Researcher: The target is bacterial thioredoxin, a small protein that reduces disulfide bonds. Where does the antibody Fv sit on it?

Modeller: On the loops around the active-site cysteines and the neighbouring helices. All structures and binding outcomes here come from calculation, not experiment.

Researcher: The target sequence is MAQDITDASFQAEVIESSEPVLVDFWAPWCGPCRAVSPVLEEIASEHQLRVVKVNVDENQQTAAQYGVLSLPTMILFKDGVEAAKVIGAYPKKKLVAQLALGG

The starting Fv, numbered sequentially along each chain, is VH: QVQLVQSGAEVKKPGSSVKVSCKASGYGFYIYAINWVRQAPGQGLEWIGQIIRYSGTTNYNAKFQGRVTITVDKSTTTAYMELSSLRSEDTAVYFCAGDFTLGDQVILDYWGQGTTVTVSS VL: DIQMTQSPSSLSASVGDRVTITCKASQDIDELLAWYQQKPGKAPKFLIYYASILNWGVPDRFSGSGSGTDFTLTISSLQPEDFATYFCQQSREYPLTFGQGTKLEIK

Predicted complex (target, then binder):
């Protein structure tokens, strides 16, 4: 189960994390966002990534800071820096490739 | 919940214009593009065009190029489709549909209720 | 323009039946295909994207498959609420184009 992250916790949980963090920007009313969520959890398990969720309706400051203009948007952070960005809901294999996770 | 609410039915004469509105309420901030699709009586769906909300960039079906103008008011999240030089074959239900997904796919995720436009002599 | 051809144009079936609707693209569209359900007097309802991924809340009796030019929508055990017209839509290139529709009627 991916952890919910807020505007208040984003710095500590994502930017200051010592391990890679895959951030899923989503909303409850977004069908494709909800459909891709279990796929992201599978990717995280297989690649030993931490996956977290940011509900953009409740956390508009973080969404604006990272230029989230459409949903879903997934951003992989490494050492507090954007390493990869995926916009849109894709099958697992394509997500893995676009996040540059190999395999 | 996202809702797309369209303006009411219109009866028009050939040669005139119609302007249909589509207001996104709720979470319309994240609609990437508003698309317009029509359906003539007993017929299938025909894509007219789209407008990308944040940039105002439009893509039109060449069939309608020169007769259609799609605009958006960012402050109210309301899109407009104006079709000019109406003919009887333009009689259709006109839908707006929101594209919340970006990437190499266009998904018409949420649809307005439709606006009936009747063009009669 | 990419032309989308559905077959059959209509079919009659009974509750509990398995039905298959096909959609053929005039050129390769990878998996950039969506399926919609439309009931009379209503706007279309988004069902499936990327050829095979079900939208949230769509019953799992619906499935989609295919890539390239040949695609199918399958309903494994037809329910009364599934009687509708179904459309495929490609998004490989503009203009976006739909199949002509498949009307599914109760026998």
């Amino acid at each position: 189960m991916a952890q919910d992250i807020t505007d208040a916790s984003f710095q500590a949980e994502v930017i200051e994390s010592s391990e890679p963090v895959l951030v899923d920007f989503w909303a409850p009313w977004c069908g494709p966002c909800r459909a891709v969520s279990p796929v992201l959890e599978e990717i995280a398990s297989e690649h030993q990534l931490r996956v977290v969720k940011v509900n953009v309706d409740e956390n508009q400051q973080t969404a604006a800071q990272y230029g989230v203009l459409s949903l879903p948007t997934m951003i992989l952070f490494k050492d507090g820096v954007e390493a990869a960005k995926v916009i849109g809901a894709y099958p697992k294999k394509k997500l893995v490739a676009q996040l540059a996770l190999g395999g | 919940q996202v809702q797309l609410v369209q303006s009411g039915a219109e009866v028009k004469k050939p040669g005139s214009s119609v302007k249909v509105s589509c207001k996104a309420s709720g979470y319309g901030f994240y609609i990437y593009a508003i698309n317009w699709v029509r359906q003539a009586p007993g017929q299938g769906l025909e894509w007219i065009g789209q407008i990308i909300r944040y940039s105002g960039t439009t893509n039109y079906n060449a069939k309608f190029q020169g007769r259609v103008t799609i605009t958006v008011d960012k402050s109210t999240t309301t899109a407009y489709m104006e079709l000019s030089s109406l003919r009887s074959e333009d009689t259709a239900v006109y839908f707006c549909a929101g594209d919340f997904t970006l990437g190499d796919q266009v998904i018409l995720d949420y649809w307005g209720q439709g606006t009936t436009v009747t063009v009669s002599s | 323009d990419i032309q989308m051809t559905q077959s059959p144009s209509s079919l009659s079936a009974s509750v509990g039946d398995r039905v298959t609707i096909t959609c053929k693209a005039s050129q390769d569209i990878d998996e950039l295909l969506a399926w919609y359900q439309q009931k009379p007097g209503k706007a279309p309802k988004f069902l499936i994207y990327y050829a095979s991924i079900l939208n949230w809340g769509v019953p799992d009796r619906f499935s989609g498959s295919g890539s390239g030019t040949d695609f199918t929508l399958t309903i494994s055990s037809l329910q009364p609420e599934d009687f509708a017209t179904y459309f495929c839509q490609q998004s490989r290139e503009y203009p976006l184009t739909f199949g002509q529709g498949t009307k599914l009627e109760i026998k």

What does heavy L102F do in CDR-H3?

Modeller: It underperforms the starting design in silico. Heavy L102 rests against target I87, but with phenylalanine no reliable pose emerges. The ring may be too bulky there.

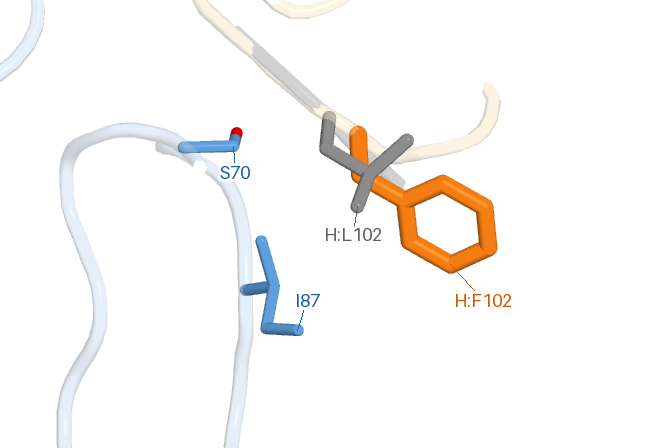
Heavy L102F near target S70 and I87, with the old side chain gray, the new one orange and target residues blue. Here and below, any dashes link polar atoms that lie close in one sampled model; some don't hold up in repeat predictions, and the text doesn't count them.

Researcher: What about heavy Y27R with heavy D104L?

Modeller: The calculation disfavors the pair. In the parent, meaning the best design so far, heavy Y27 in CDR-H1 lies against target W29 and D57, while heavy D104 touches target Y90 and forms a salt bridge with K94. The variant's pose is too uncertain to show what replaces these contacts.

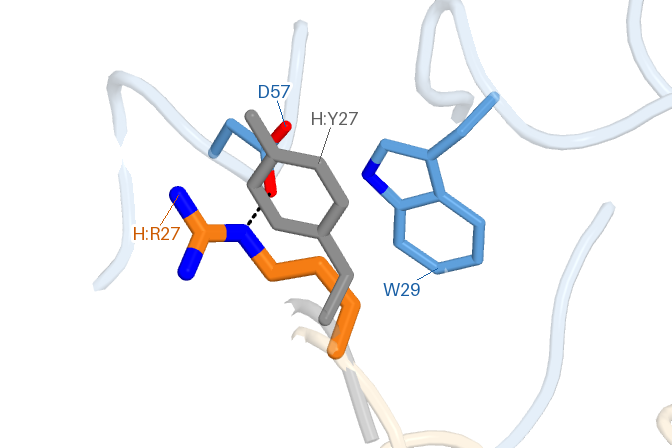
Heavy Y27R with target W29 and D57.

Researcher: And heavy F100V with light Y49F?

Modeller: This variant outperforms by a wide margin in silico and becomes the parent. Heavy V100 still meets target W29, though the backbone hydrogen bond to target L71 drops out. In the light framework, F49 keeps target A35 and A89 and adds P32. Shedding a hydroxyl plausibly suits that nonpolar patch, but either change could drive the gain.

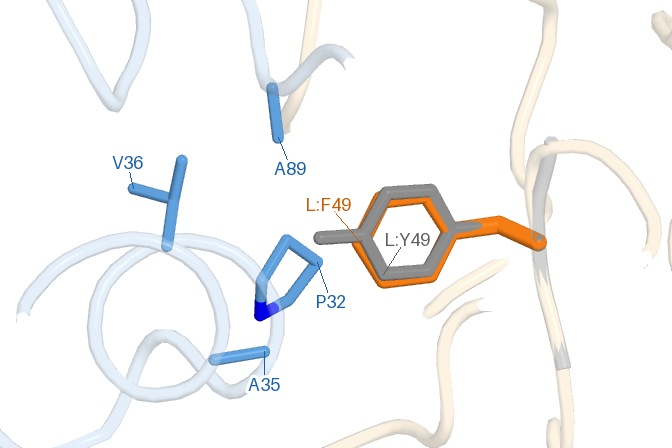
Light Y49F with target P32, A35, V36 and A89.

Researcher: How does heavy V100S fare with light L54F?

Modeller: It is strongly disfavored by the calculation. Serine regains the backbone bond to target L71 but gives up the packing on W29, which may matter more. Light 54 only grazes target A35 either way, while light N55 and W56 lose target G31.

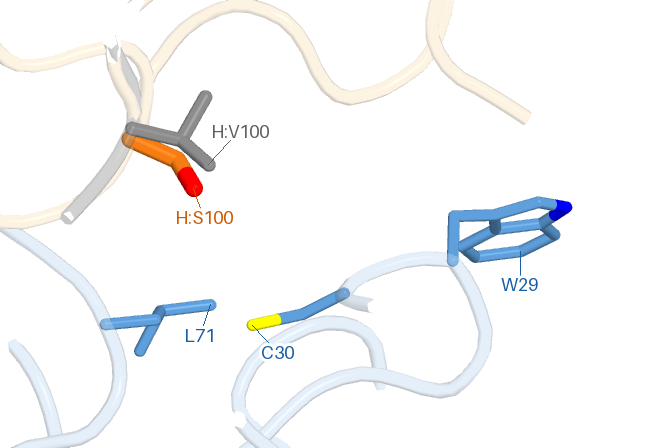
Heavy V100S with target W29, C30 and L71.

Researcher: What happens with heavy L102K and light F49Y?

Modeller: Together they underperform in silico. Lysine keeps leucine's contact with target I87 and its backbone bond to G88. Light Y49 loses target A35, and light F46 loses target P32, so the restored hydroxyl may unsettle that patch.

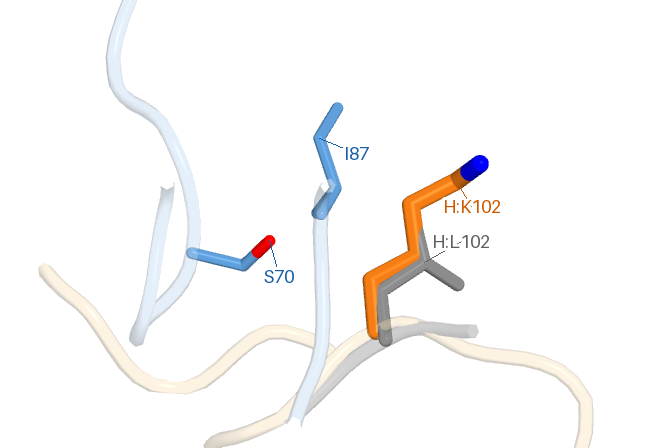
Heavy L102K with target S70 and I87.

Researcher: Consider heavy Y32L with light N55V.

Modeller: The calculation prefers the parent. Heavy 32 still touches target S70, and light 55 still touches target G31. Light W56 loses G31, but the contacts otherwise explain little.

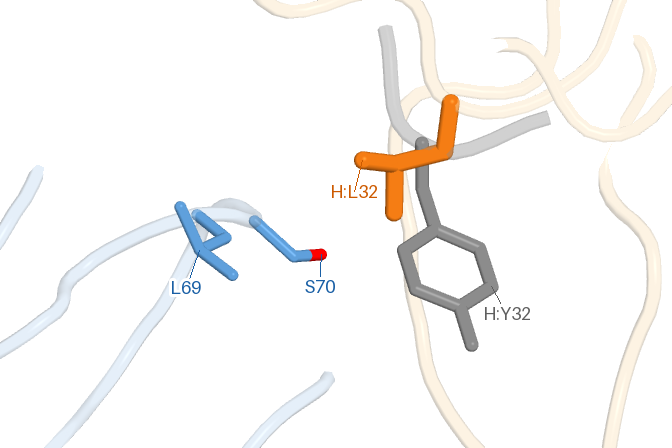
Heavy Y32L with target L69 and S70.

Researcher: And heavy Y27R, now with heavy T101I?

Modeller: That combination is disfavored computationally. Arginine keeps target W29 and D57 and adds a salt bridge to D57. Isoleucine settles against target P32, where threonine only brushes P32, L71 and P72. The cost of stripping water from a charge might offset these additions, but the cause is unclear.

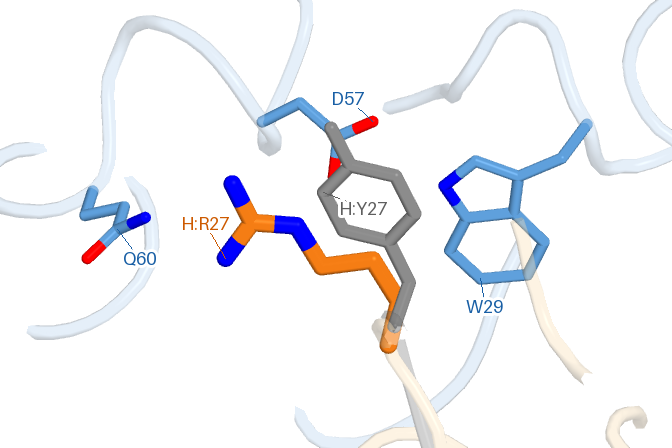
Heavy Y27R with target W29, D57 and Q60.

Researcher: What does heavy D104V do alone?

Modeller: It underperforms in silico. In this parent the aspartate only skims target Y90 and K94, and valine makes no lasting contact. A negative charge near the lysine may help even without a firm salt bridge.

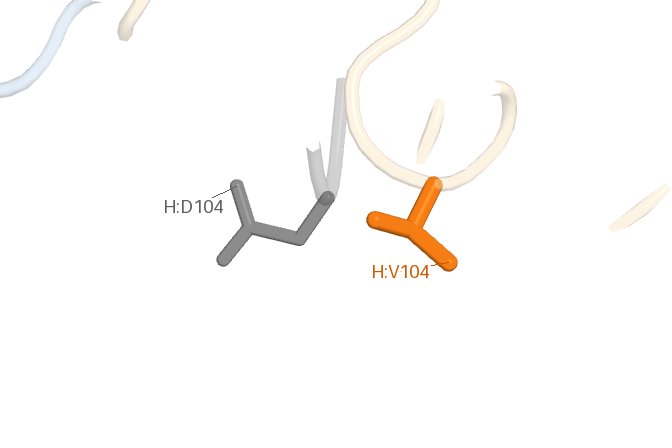
Heavy D104V, with the old binder laid onto the new pose and no target residue close enough to draw.

Researcher: How about heavy Y27F with heavy Y110H?

Modeller: The calculation favors this variant, and both changes carry forward. Heavy F27 keeps target W29 and D57. Heavy H110 in CDR-H3, like the tyrosine, leans on target W29 and hydrogen-bonds to its backbone. The unchanged contacts do not explain the gain.

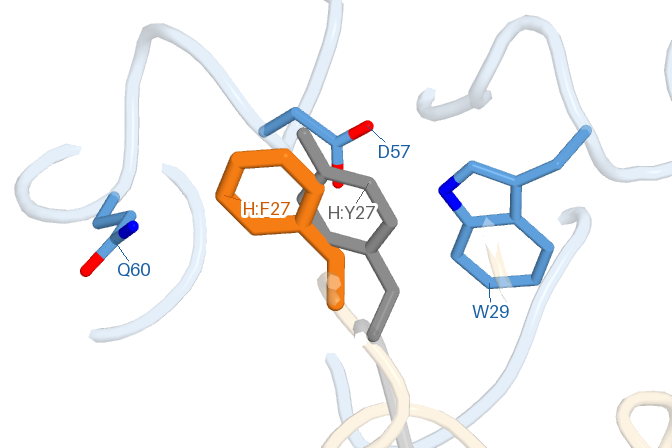
Heavy Y27F with target W29, D57 and Q60.

Researcher: And heavy F29L with light N55R?

Modeller: In silico, they underperform the parent. Heavy F29 has no stable target contact, and leucine just grazes target L69. Light R55 stays on target G31, and heavy D109 gains a hydrogen bond to that glycine's backbone. Light W56 loses G31, however, perhaps crowded by the arginine.

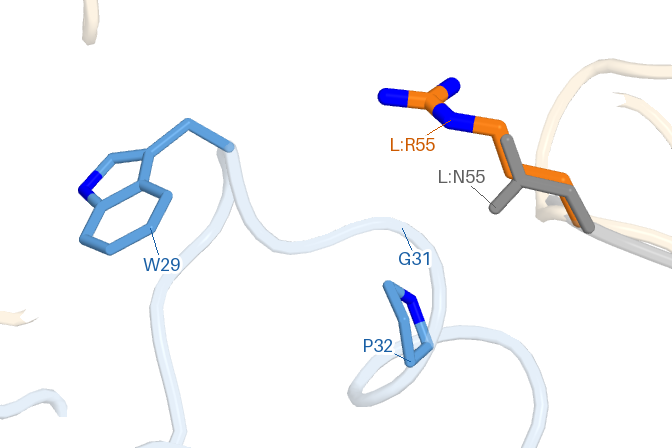
Light N55R with target W29, G31 and P32.

Researcher: What comes of heavy L102G?

Modeller: It outperforms in silico, giving a new parent. The packing on target I87 goes, and the glycine backbone hydrogen-bonds to target S70. Heavy D109 gains a bond to the target G31 backbone, while heavy Y30 loses target L71 and light N55 loses target G31. Given the phenylalanine result, room or flexibility seems more useful here than bulk.

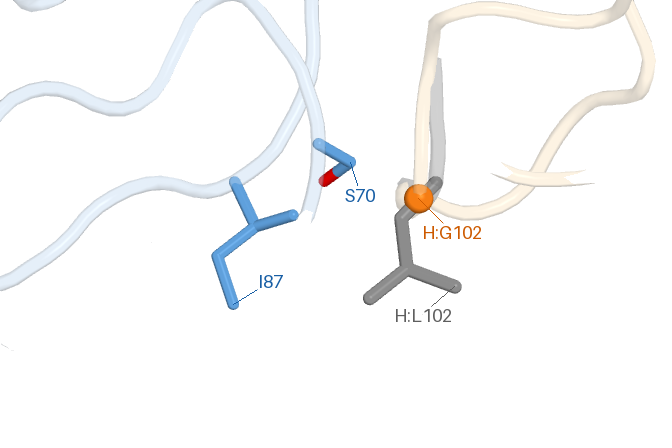
Heavy L102G with target S70 and I87.

Researcher: What about heavy D109F with light F49Y?

Modeller: The pair is disfavored by the calculation. Heavy F109 trades the bond to target G31 for packing on C30, G31 and P32, and light Y49 keeps its partners. Heavy Y30 gains target V68 and L71, but heavy V100 loses target P32 and heavy H110 loses its hold on target W29. The new ring may displace its neighbours.

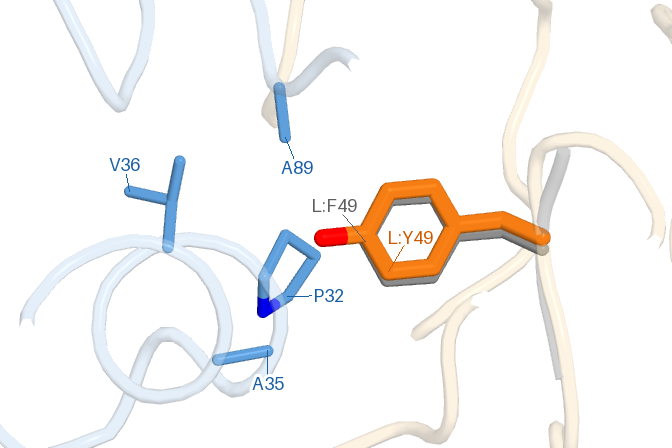
Light F49Y with target P32, A35, V36 and A89.

Researcher: And heavy F27H with heavy G103Y?

Modeller: This variant underperforms computationally. Heavy F27 sits against target D57, whereas the smaller, more polar histidine only skims D57 and W29. Heavy G103 brushes target I87, G88 and Y90; tyrosine packs against I87, and heavy Q105 gains target Y90. Those additions may not repay the looser fit at heavy 27.

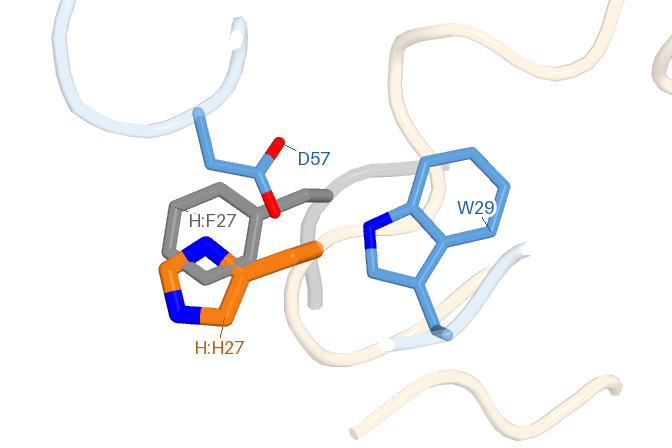
Heavy F27H with target W29 and D57.

Researcher: How do heavy G103W and light L54W fare?

Modeller: The calculation disfavors them heavily. Heavy W103 finds no lasting contact, and light W54, like leucine, only grazes target A35. Heavy Y30 and T101 gain target L71, and heavy Q105 gains target Y90, but heavy T101 loses target P32 and light W56 loses target G31. The large rings may distort their loops.

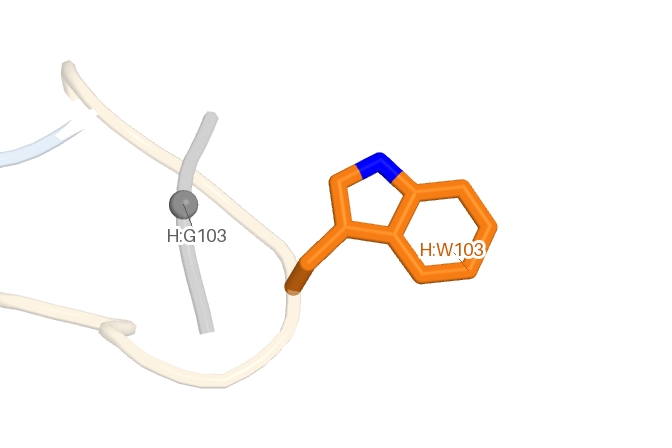
Heavy G103W, with the old binder laid onto the new pose and no target residue near enough to draw.

Researcher: What does heavy F29K do?

Modeller: It is favored by the calculation and is kept. Lysine brushes target A64 and L69, where phenylalanine has no steady contact. Heavy Y30 gains target V68 and L71, while heavy V100 loses target P32 and heavy D109 loses its bond to target G31. The benefit may be indirect, through a better seating of CDR-H1.

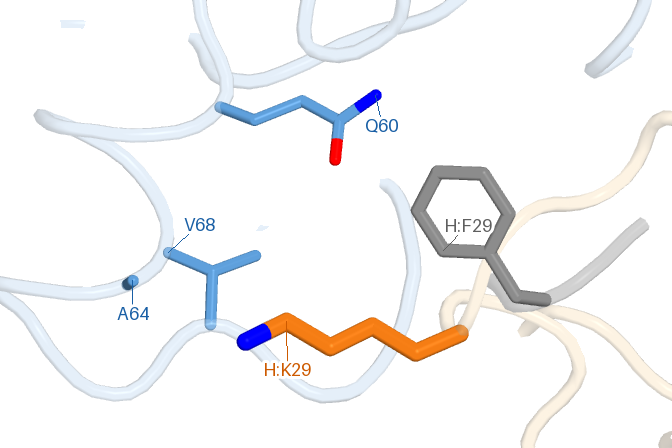
Heavy F29K with target Q60, A64 and V68.

Researcher: Which design is best overall?

Modeller: That variant, which far outperforms the start in silico and has a confidently predicted interface. It carries heavy Y27F, F29K, F100V, L102G and Y110H, plus light Y49F.

Its sequence is VH: QVQLVQSGAEVKKPGSSVKVSCKASGFGKYIYAINWVRQAPGQGLEWIGQIIRYSGTTNYNAKFQGRVTITVDKSTTTAYMELSSLRSEDTAVYFCAGDVTGGDQVILDHWGQGTTVTVSS VL: DIQMTQSPSSLSASVGDRVTITCKASQDIDELLAWYQQKPGKAPKFLIFYASILNWGVPDRFSGSGSGTDFTLTISSLQPEDFATYFCQQSREYPLTFGQGTKLEIK

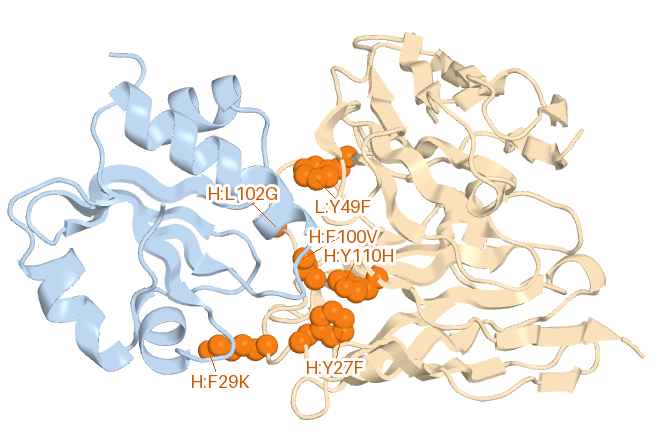
The final complex, with the target pale blue, the binder pale orange and side chains that differ from the start as orange spheres.

Researcher: So what does this target want from a binder?

Modeller: The predictions favor surrounding target W29 with rings and nonpolar side chains: heavy V2, F27, Y30, V100 and H110, which also bonds to its backbone. Along target L69 to L71, they favor tyrosines at heavy 30, 32 and 54, with backbone hydrogen bonds from heavy V100 and G102. Light F46 and F49 cover target P32, light W56 covers target G31 and R34, and light Y50 covers target Y90 and P91. Aspartates at heavy 104 and light 30 suit the region around target K94.

Single changes support glycine at heavy 102 and lysine at heavy 29, and argue against phenylalanine at heavy 102 and valine at heavy 104. Paired changes suggest, less firmly, avoiding large rings at heavy 103, heavy 109 and light 54, serine at heavy 100, arginine or histidine at heavy 27, and tyrosine at light 49.